The target is bacterial gluconokinase.

Target sequence: MVIVVMGVSGAGKTTVGRALAETLGWPFYDGDDFHPPANIEKMRRGVPLTDADRRPWLEALQALIARHLQEGRPAVVACSALKRSYRDVLRRAGEGVRFVHLAADYETIRRRLETRQGHFFDPKLLQSQFDDLEAPDADEALILEAARPVSALVRAIITRWNLQGRR

Starting minibinder sequence: MGFLRYMTGRQQREFDYFYRLAEKRAREAGALDALRRLHREVEAAETPAGAVWAIVQVLVRYATVDEFVAMFELAPEVTQ

A model of the two together, with the target as the first chain:
Amino acid sequence: MVIVVMGVSGAGKTTVGRALAETLGWPFYDGDDFHPPANIEKMRRGVPLTDADRRPWLEALQALIARHLQEGRPAVVACSALKRSYRDVLRRAGEGVRFVHLAADYETIRRRLETRQGHFFDPKLLQSQFDDLEAPDADEALILEAARPVSALVRAIITRWNLQGRR
Amino acid sequence: MGFLRYMTGRQQREFDYFYRLAEKRAREAGALDALRRLHREVEAAETPAGAVWAIVQVLVRYATVDEFVAMFELAPEVTQ
Repeated sequence: MVIVVMGVSGAGKTTVGRALAETLGWPFYDGDDFHPPANIEKMRRGVPLTDADRRPWLEALQALIARHLQEGRPAVVACSALKRSYRDVLRRAGEGVRFVHLAADYETIRRRLETRQGHFFDPKLLQSQFDDLEAPDADEALILEAARPVSALVRAIITRWNLQGRR
Repeated sequence: MGFLRYMTGRQQREFDYFYRLAEKRAREAGALDALRRLHREVEAAETPAGAVWAIVQVLVRYATVDEFVAMFELAPEVTQ
């Protein structure tokens, strides 16, 4: 099984994903570490990525997930996965892919980012993520409110798929 | 490989280890196109991130899960 923790920037994907992986004894991957340098440069300049820009990124993550599934080795991956087509690419890695959507409204995320970043927060970048978001339904993902405590989110994920069998 | 001057001695040793691992695994898999692309992209890389990306593309397909996990646990500074 590979669990993909998805949502907009600031939803807590990395924090929840690391805490989940630590609790389970699974490796954790930050999906942003799999971007080609050209994408990193675009993001640094505030230039939106196209679907073509995302293709090599999504293919690298799909290959990672497929290796874990093929070897029977579980993992947690943090990945925004905002569009259904992106999730479809990751899901094609194998039948053991599970999505968790950390759902929050724009204002909740904006407030989090303003508290941490102050005047340097760019609302245009956040808005573009919400514009891109094709929210999964309950058939596609486990949907959790991002505002819940990290420990409660981790327990909900573990309960949903009966993952307490680490030992 | 001018990008190496932007790395510490430890980062250079970790990079060299994973570069040689990527070569070994691609060669063992008979993935000659991947091996040629790896060599071309590392030799052309202007930044450490570009060279590391070339290695990642090989390791995700041909390394074991333990080897790939080790890269991401040991080399977060190299991936920048």

Every structure and every effect on binding described here is a computed prediction, not a measurement.

## Candidate 1: A63I

If A63I is introduced into the binder, binding is predicted to weaken relative to the starting design, which serves as the first reference. Binder A63 sits in the loop between helices 4 and 5, where its backbone hydrogen-bonds to target R67. The variant cannot be placed reliably on the target, so its contacts are unknown. A bulky, β-branched isoleucine may fit poorly in the turn that presents this backbone.

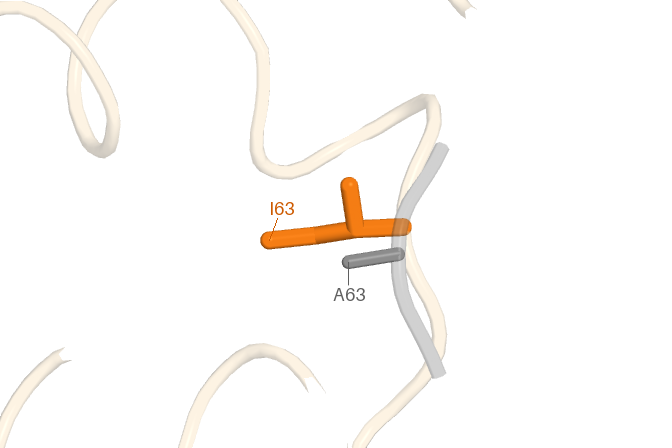
Binder mutation A63I, with the old side chain in gray and the new one in orange; target residues are blue in the close-ups, but none is near enough to appear here. The close-ups each come from a single predicted structure, whose polar contacts are dashed; the text follows the consensus of the predictions, so the two can differ.

## Candidate 2: F72L

Bearing F72L, the binder is expected to hold the target less strongly. F72, on helix 5, rests against target Y29, D33 and F34, and with leucine there the binding arrangement becomes uncertain. Leucine is still hydrophobic, but it probably cannot replace a broad, flat ring beside two aromatic target residues. F72 stays.

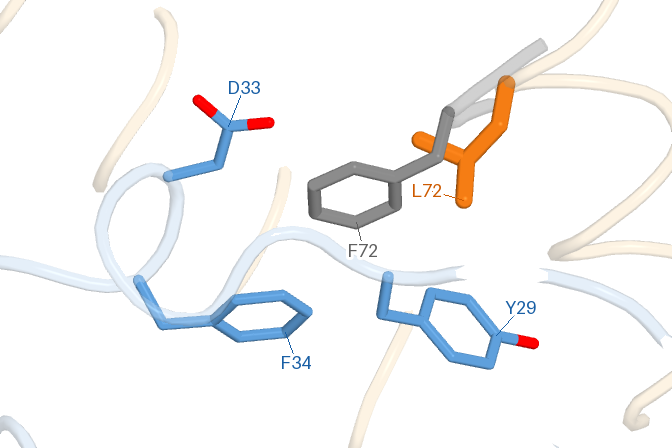
Binder mutation F72L beside target Y29, D33 and F34.

## Candidate 3: T64Y

Between the reference and the T64Y variant, the better predicted binder is the reference, by a wide margin. Loop residue T64 only grazes target R67 and E71, and the tyrosine variant has no dependable placement. Such light contacts do not explain so large a loss. Threonine often caps the start of a helix, so it may be stabilizing helix 5, or there may be too little room for a ring.

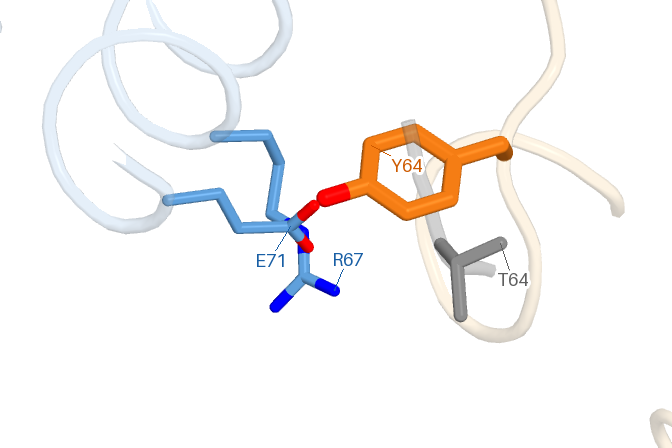
Binder mutation T64Y near target R67 and E71, with the variant overlaid on the reference pose.

## Candidate 4: W53I

After W53I, the binder is predicted to bind much more loosely. W53 extends from helix 4 across target F34, H35, P36, P37 and A60. No trustworthy complex emerges for the variant. The likely reason is that a short, branched side chain cannot cover the surface spanned by the indole ring.

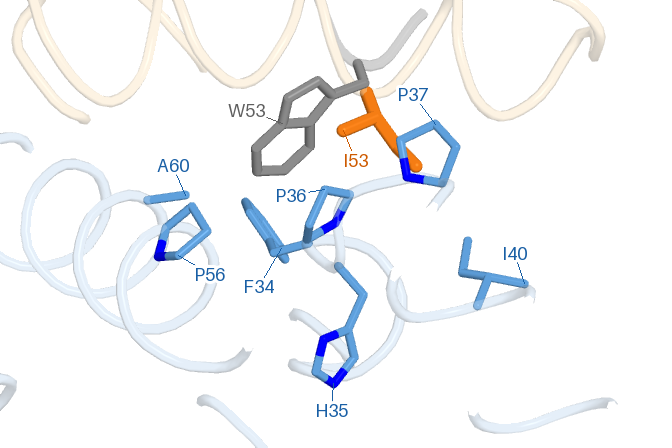
Binder mutation W53I overlaid on the reference pose, with target F34, H35, P36, P37 and A60 among the residues shown.

## Candidate 5: V56A

Incorporating V56A reduces the computed affinity. V56, on helix 4, lies against target F34, which binder W53, F68 and F72 also touch. The position of the alanine variant on the target is unresolved, but removing two methyl groups plausibly loosens this hydrophobic cluster. Valine is kept.

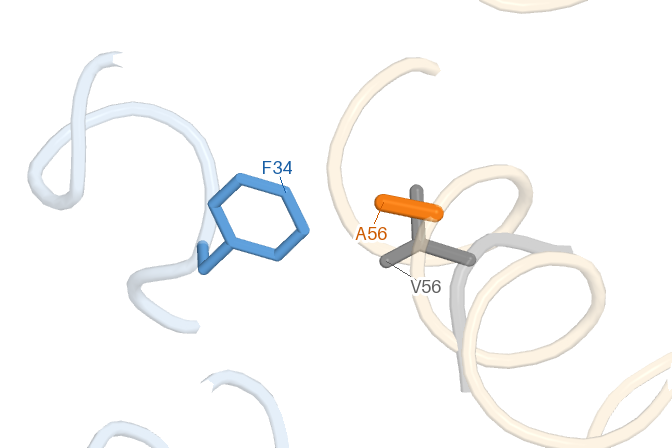
Binder mutation V56A next to target F34.

## Candidate 6: R61Q

If the binder takes on R61Q, its modelled binding weakens. R61, near the end of helix 4, makes only marginal contact with target A63 and R67, and the variant gives no reliable pose to compare. The contacts leave the loss unexplained, though arginine's length or charge may matter. The starting design remains the reference.

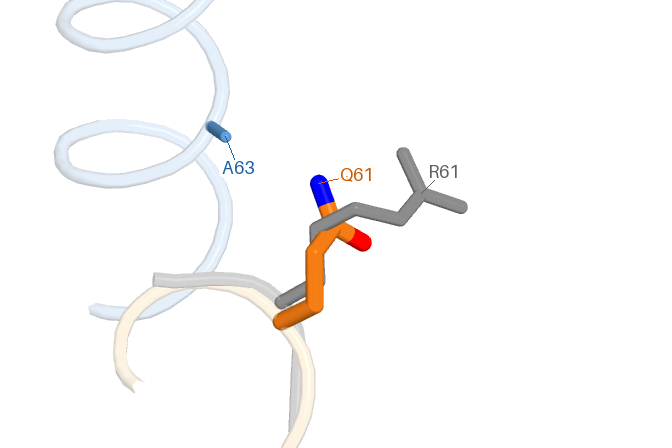
Binder mutation R61Q next to target A63.

## Candidate 7: A75Y

With the A75Y substitution, the binder is predicted to bind far more strongly. Neither alanine nor tyrosine at this helix 5 position makes a persistent contact with the target, so the contacts do not account for the gain. The larger side chain might steady the helix or the way it lies on the target. This candidate becomes the reference.

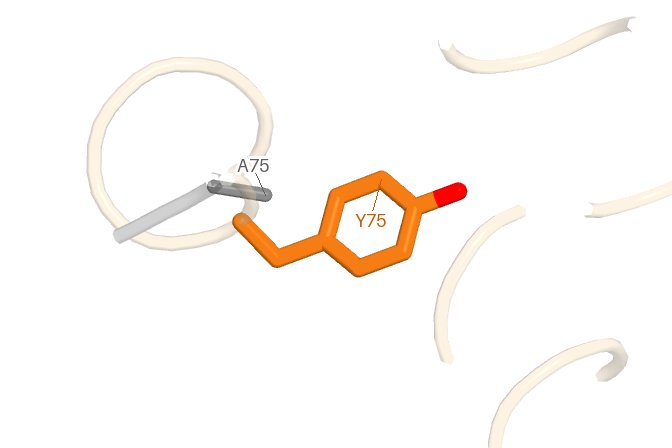
Binder mutation A75Y, with no target residue close enough to be shown.

## Candidate 8: R61Y/F72I

Of the reference and the R61Y/F72I variant, the reference is by far the better binder in the prediction. In the current reference, R61 lies against target A63 and forms a backbone hydrogen bond to target R67, and Y61 preserves both interactions. On helix 5, however, I72 merely brushes target Y29, where F72 engaged Y29, D33 and F34.

The lost packing points to F72I and agrees with the result for F72L, suggesting that this site needs a ring. Because the two mutations come together, a cost from R61Y cannot be excluded. Neither is carried forward.

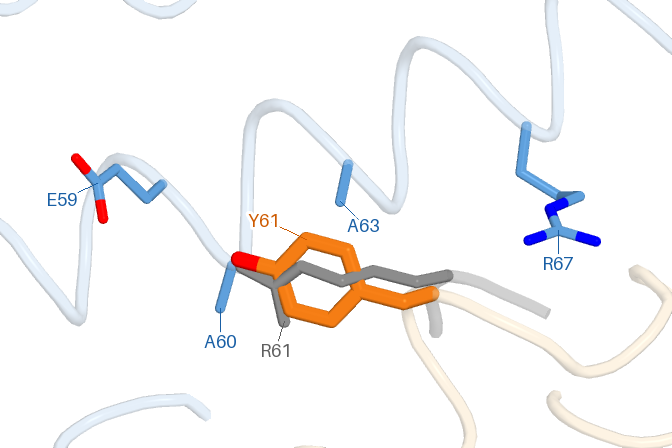
Binder mutation R61Y with target E59, A60, A63 and R67.

## Candidate 9: G50Q

After G50Q, the binder is expected to bind about as before. G50, on helix 4, scarcely reaches target P37, whereas glutamine settles against it. A flexible, polar side chain touching a proline may add too little to matter. The reference is unchanged.

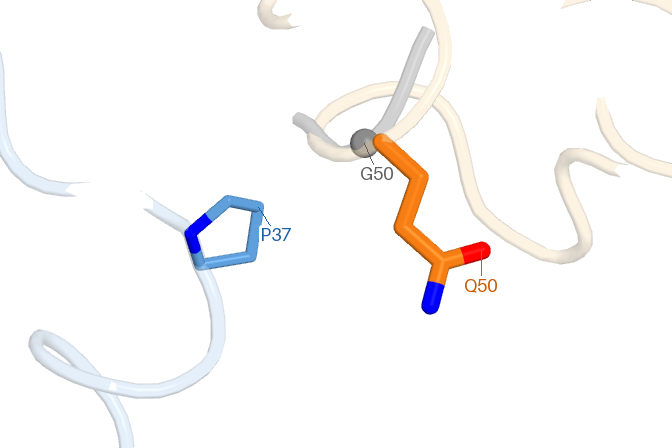
Binder mutation G50Q beside target P37.

## Candidate 10: G50Q/V69D

Incorporating G50Q/V69D raises the predicted affinity. Q50 again meets target P37. On helix 5, V69 touched target P27, while D69 instead lies against target Y29 and hydrogen-bonds to it. Binder F68 loses its own contact with Y29.

Since G50Q alone makes little difference, the gain probably comes from V69D, although it could depend on the pairing. A carboxylate is a good partner for a tyrosine hydroxyl, and that bond may outweigh the packing given up. Both mutations join A75Y in the new reference.

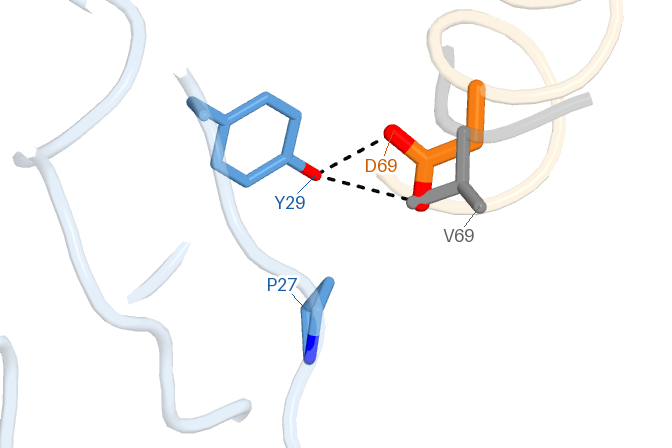
Binder mutation V69D with target P27 and Y29.

## Candidate 11: W53V

If W53V is introduced, predicted binding falls sharply. In the reference, W53 covers target F34, H35, P36 and P37, while valine reaches only P37 and I40. Contacts also shift elsewhere. Binder E41 now touches target P37, and binder Q57 meets target P36 and hydrogen-bonds to the backbone of F34. Meanwhile, binder V60 and D69 lose their packing against target A63 and Y29, respectively.

As with isoleucine, a branched aliphatic side chain seems unable to stand in for the ring, and the new contacts do not compensate. W53 is retained.

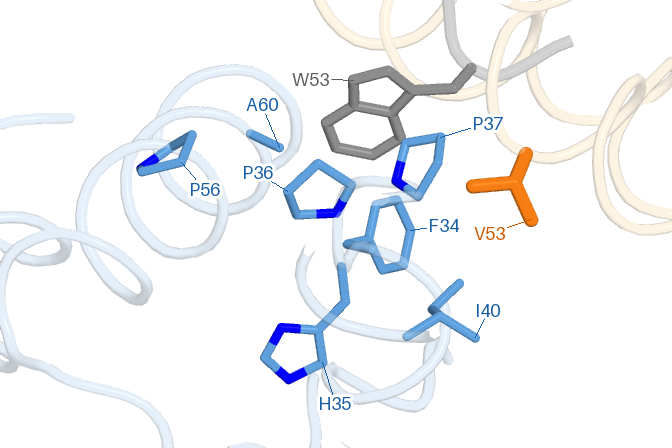
Binder mutation W53V among target residues including F34, H35, P36, P37 and I40.

## Candidate 12: T79H

Carrying T79H, the binder shows essentially unchanged computed binding strength. T79, at the end of helix 5, has no lasting contact with the target, while histidine reaches target D33. A contact so near the chain terminus may be too mobile to contribute much. The mutation is not adopted.

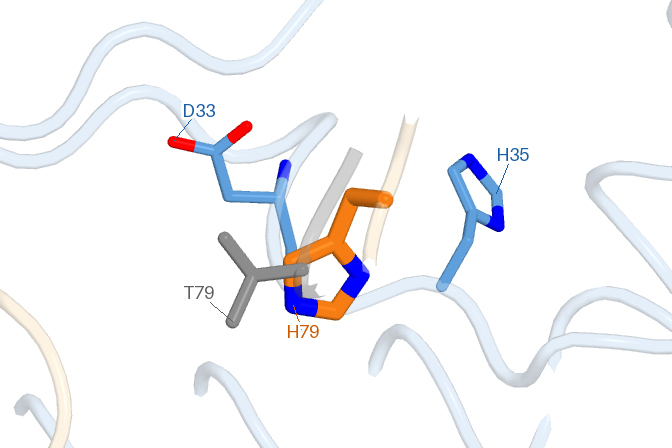
Binder mutation T79H near target D33 and H35.

## Candidate 13: R61E/D66T

Comparing the reference with the R61E/D66T variant, the stronger predicted binder is the reference. E61 keeps the backbone hydrogen bond to target R67 but no longer rests on target A63. Early in helix 5, D66 formed a salt bridge with target R73, which the neutral T66 hardly touches. Binder V65 also loses contact with R73.

Losing the charge pair is a plausible cost, but so is replacing R61, given the result for R61Q. The two effects cannot be separated here, and both mutations are dropped.

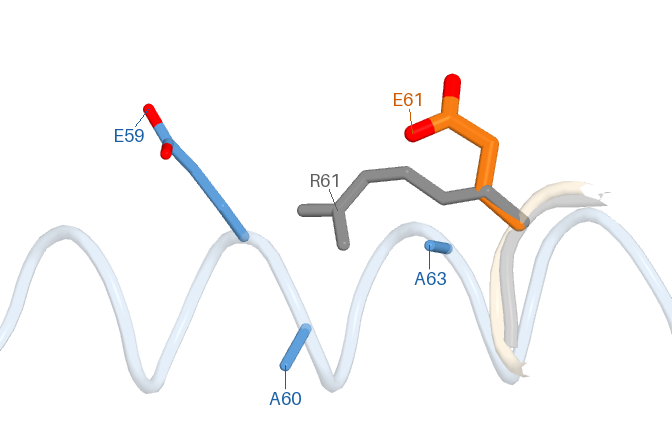
Binder mutation R61E with target E59, A60 and A63.

## Candidate 14: W53Y

After W53Y, the modelled binding is much the same as before. Tyrosine gives up the contact with target F34 but still covers H35, P36 and P37. Set against the large losses with isoleucine and valine, this suggests that an aromatic face is what counts at position 53, consistent with the way such rings stack against prolines. With no clear gain, the reference keeps tryptophan.

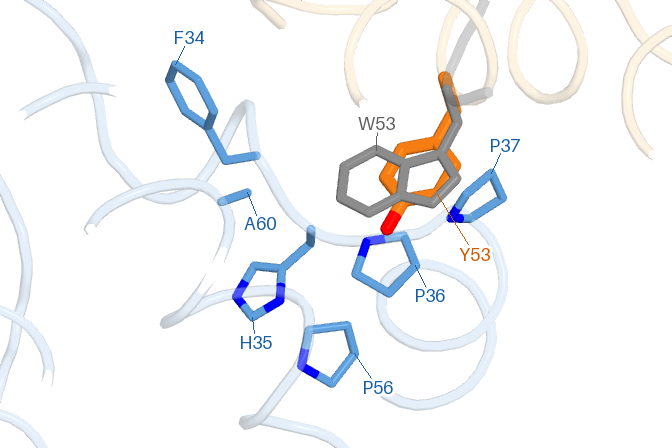
Binder mutation W53Y with target F34, H35, P36, P37, P56 and A60.

## Candidate 15: P76K

Incorporating P76K boosts the expected affinity. P76, within helix 5, makes no consistent contact with the target, whereas K76 lies against target D33. Two neighbours on the binder also gain interactions: Y75 hydrogen-bonds to the backbone of target H35, and the backbone of T79 hydrogen-bonds to target R44.

Proline disrupts helical hydrogen bonding, so replacing it may let the end of the helix settle onto the target. Lysine's positive charge may also suit the acidic D33, although no salt bridge is seen. P76K is carried forward.

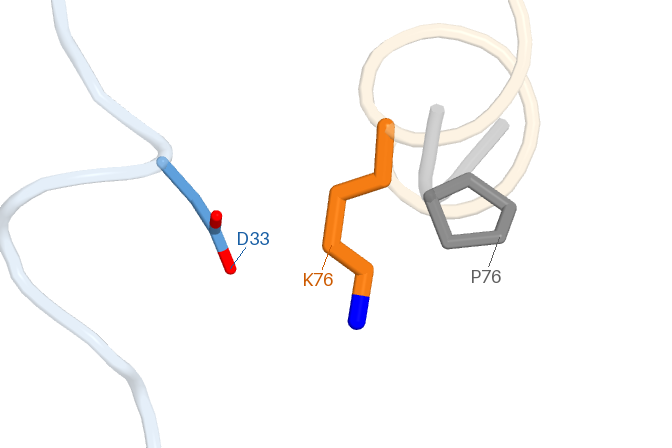
Binder mutation P76K beside target D33.

## The resulting design

Candidate 15 ranks best in the series. It carries G50Q/V69D/A75Y/P76K and is predicted to bind far better than the starting design, with a confidently modelled interface.

Final sequence: MGFLRYMTGRQQREFDYFYRLAEKRAREAGALDALRRLHREVEAAETPAQAVWAIVQVLVRYATVDEFDAMFELYKEVTQ

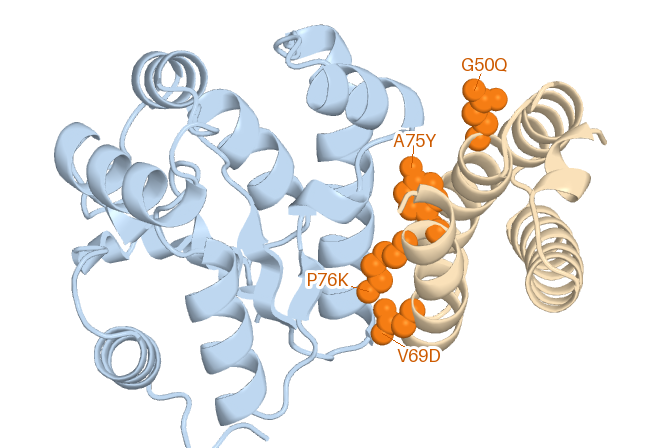
The whole final complex, with the target in pale blue, the binder in pale orange and the side chains that differ from the start as orange spheres.

## What this target wants from a binder

The predictions favor a hydrophobic core around target F34, supplied by binder helices 4 and 5. Position 53 does best with an aromatic ring, tryptophan or tyrosine, over target H35, P36 and P37. Position 72 favors phenylalanine against target D33 and F34, and position 56 favors valine over alanine. Binder V60 and F68 extend the packing to target L64, though neither is varied here.

Around that core, the favored design has polar partners for polar target groups: binder D69 hydrogen-bonds to target Y29, and binder D66 pairs with target R73. Nearby, the backbones of binder A63 and V65 bond to target R67 and E71, respectively. Toward the end of helix 5, the predictions favor lysine over proline at 76 and tyrosine at 75, which in the final complex reaches target H35 and P37.

The changes to avoid, on these predictions, are aliphatic replacements for the rings at binder positions 53 and 72, bulky residues at loop positions 63 and 64, and replacement of R61, whether by glutamine alone or in the pairs tried. An extra contact at the edge of the interface, as with G50Q or T79H, is not by itself enough to improve predicted binding.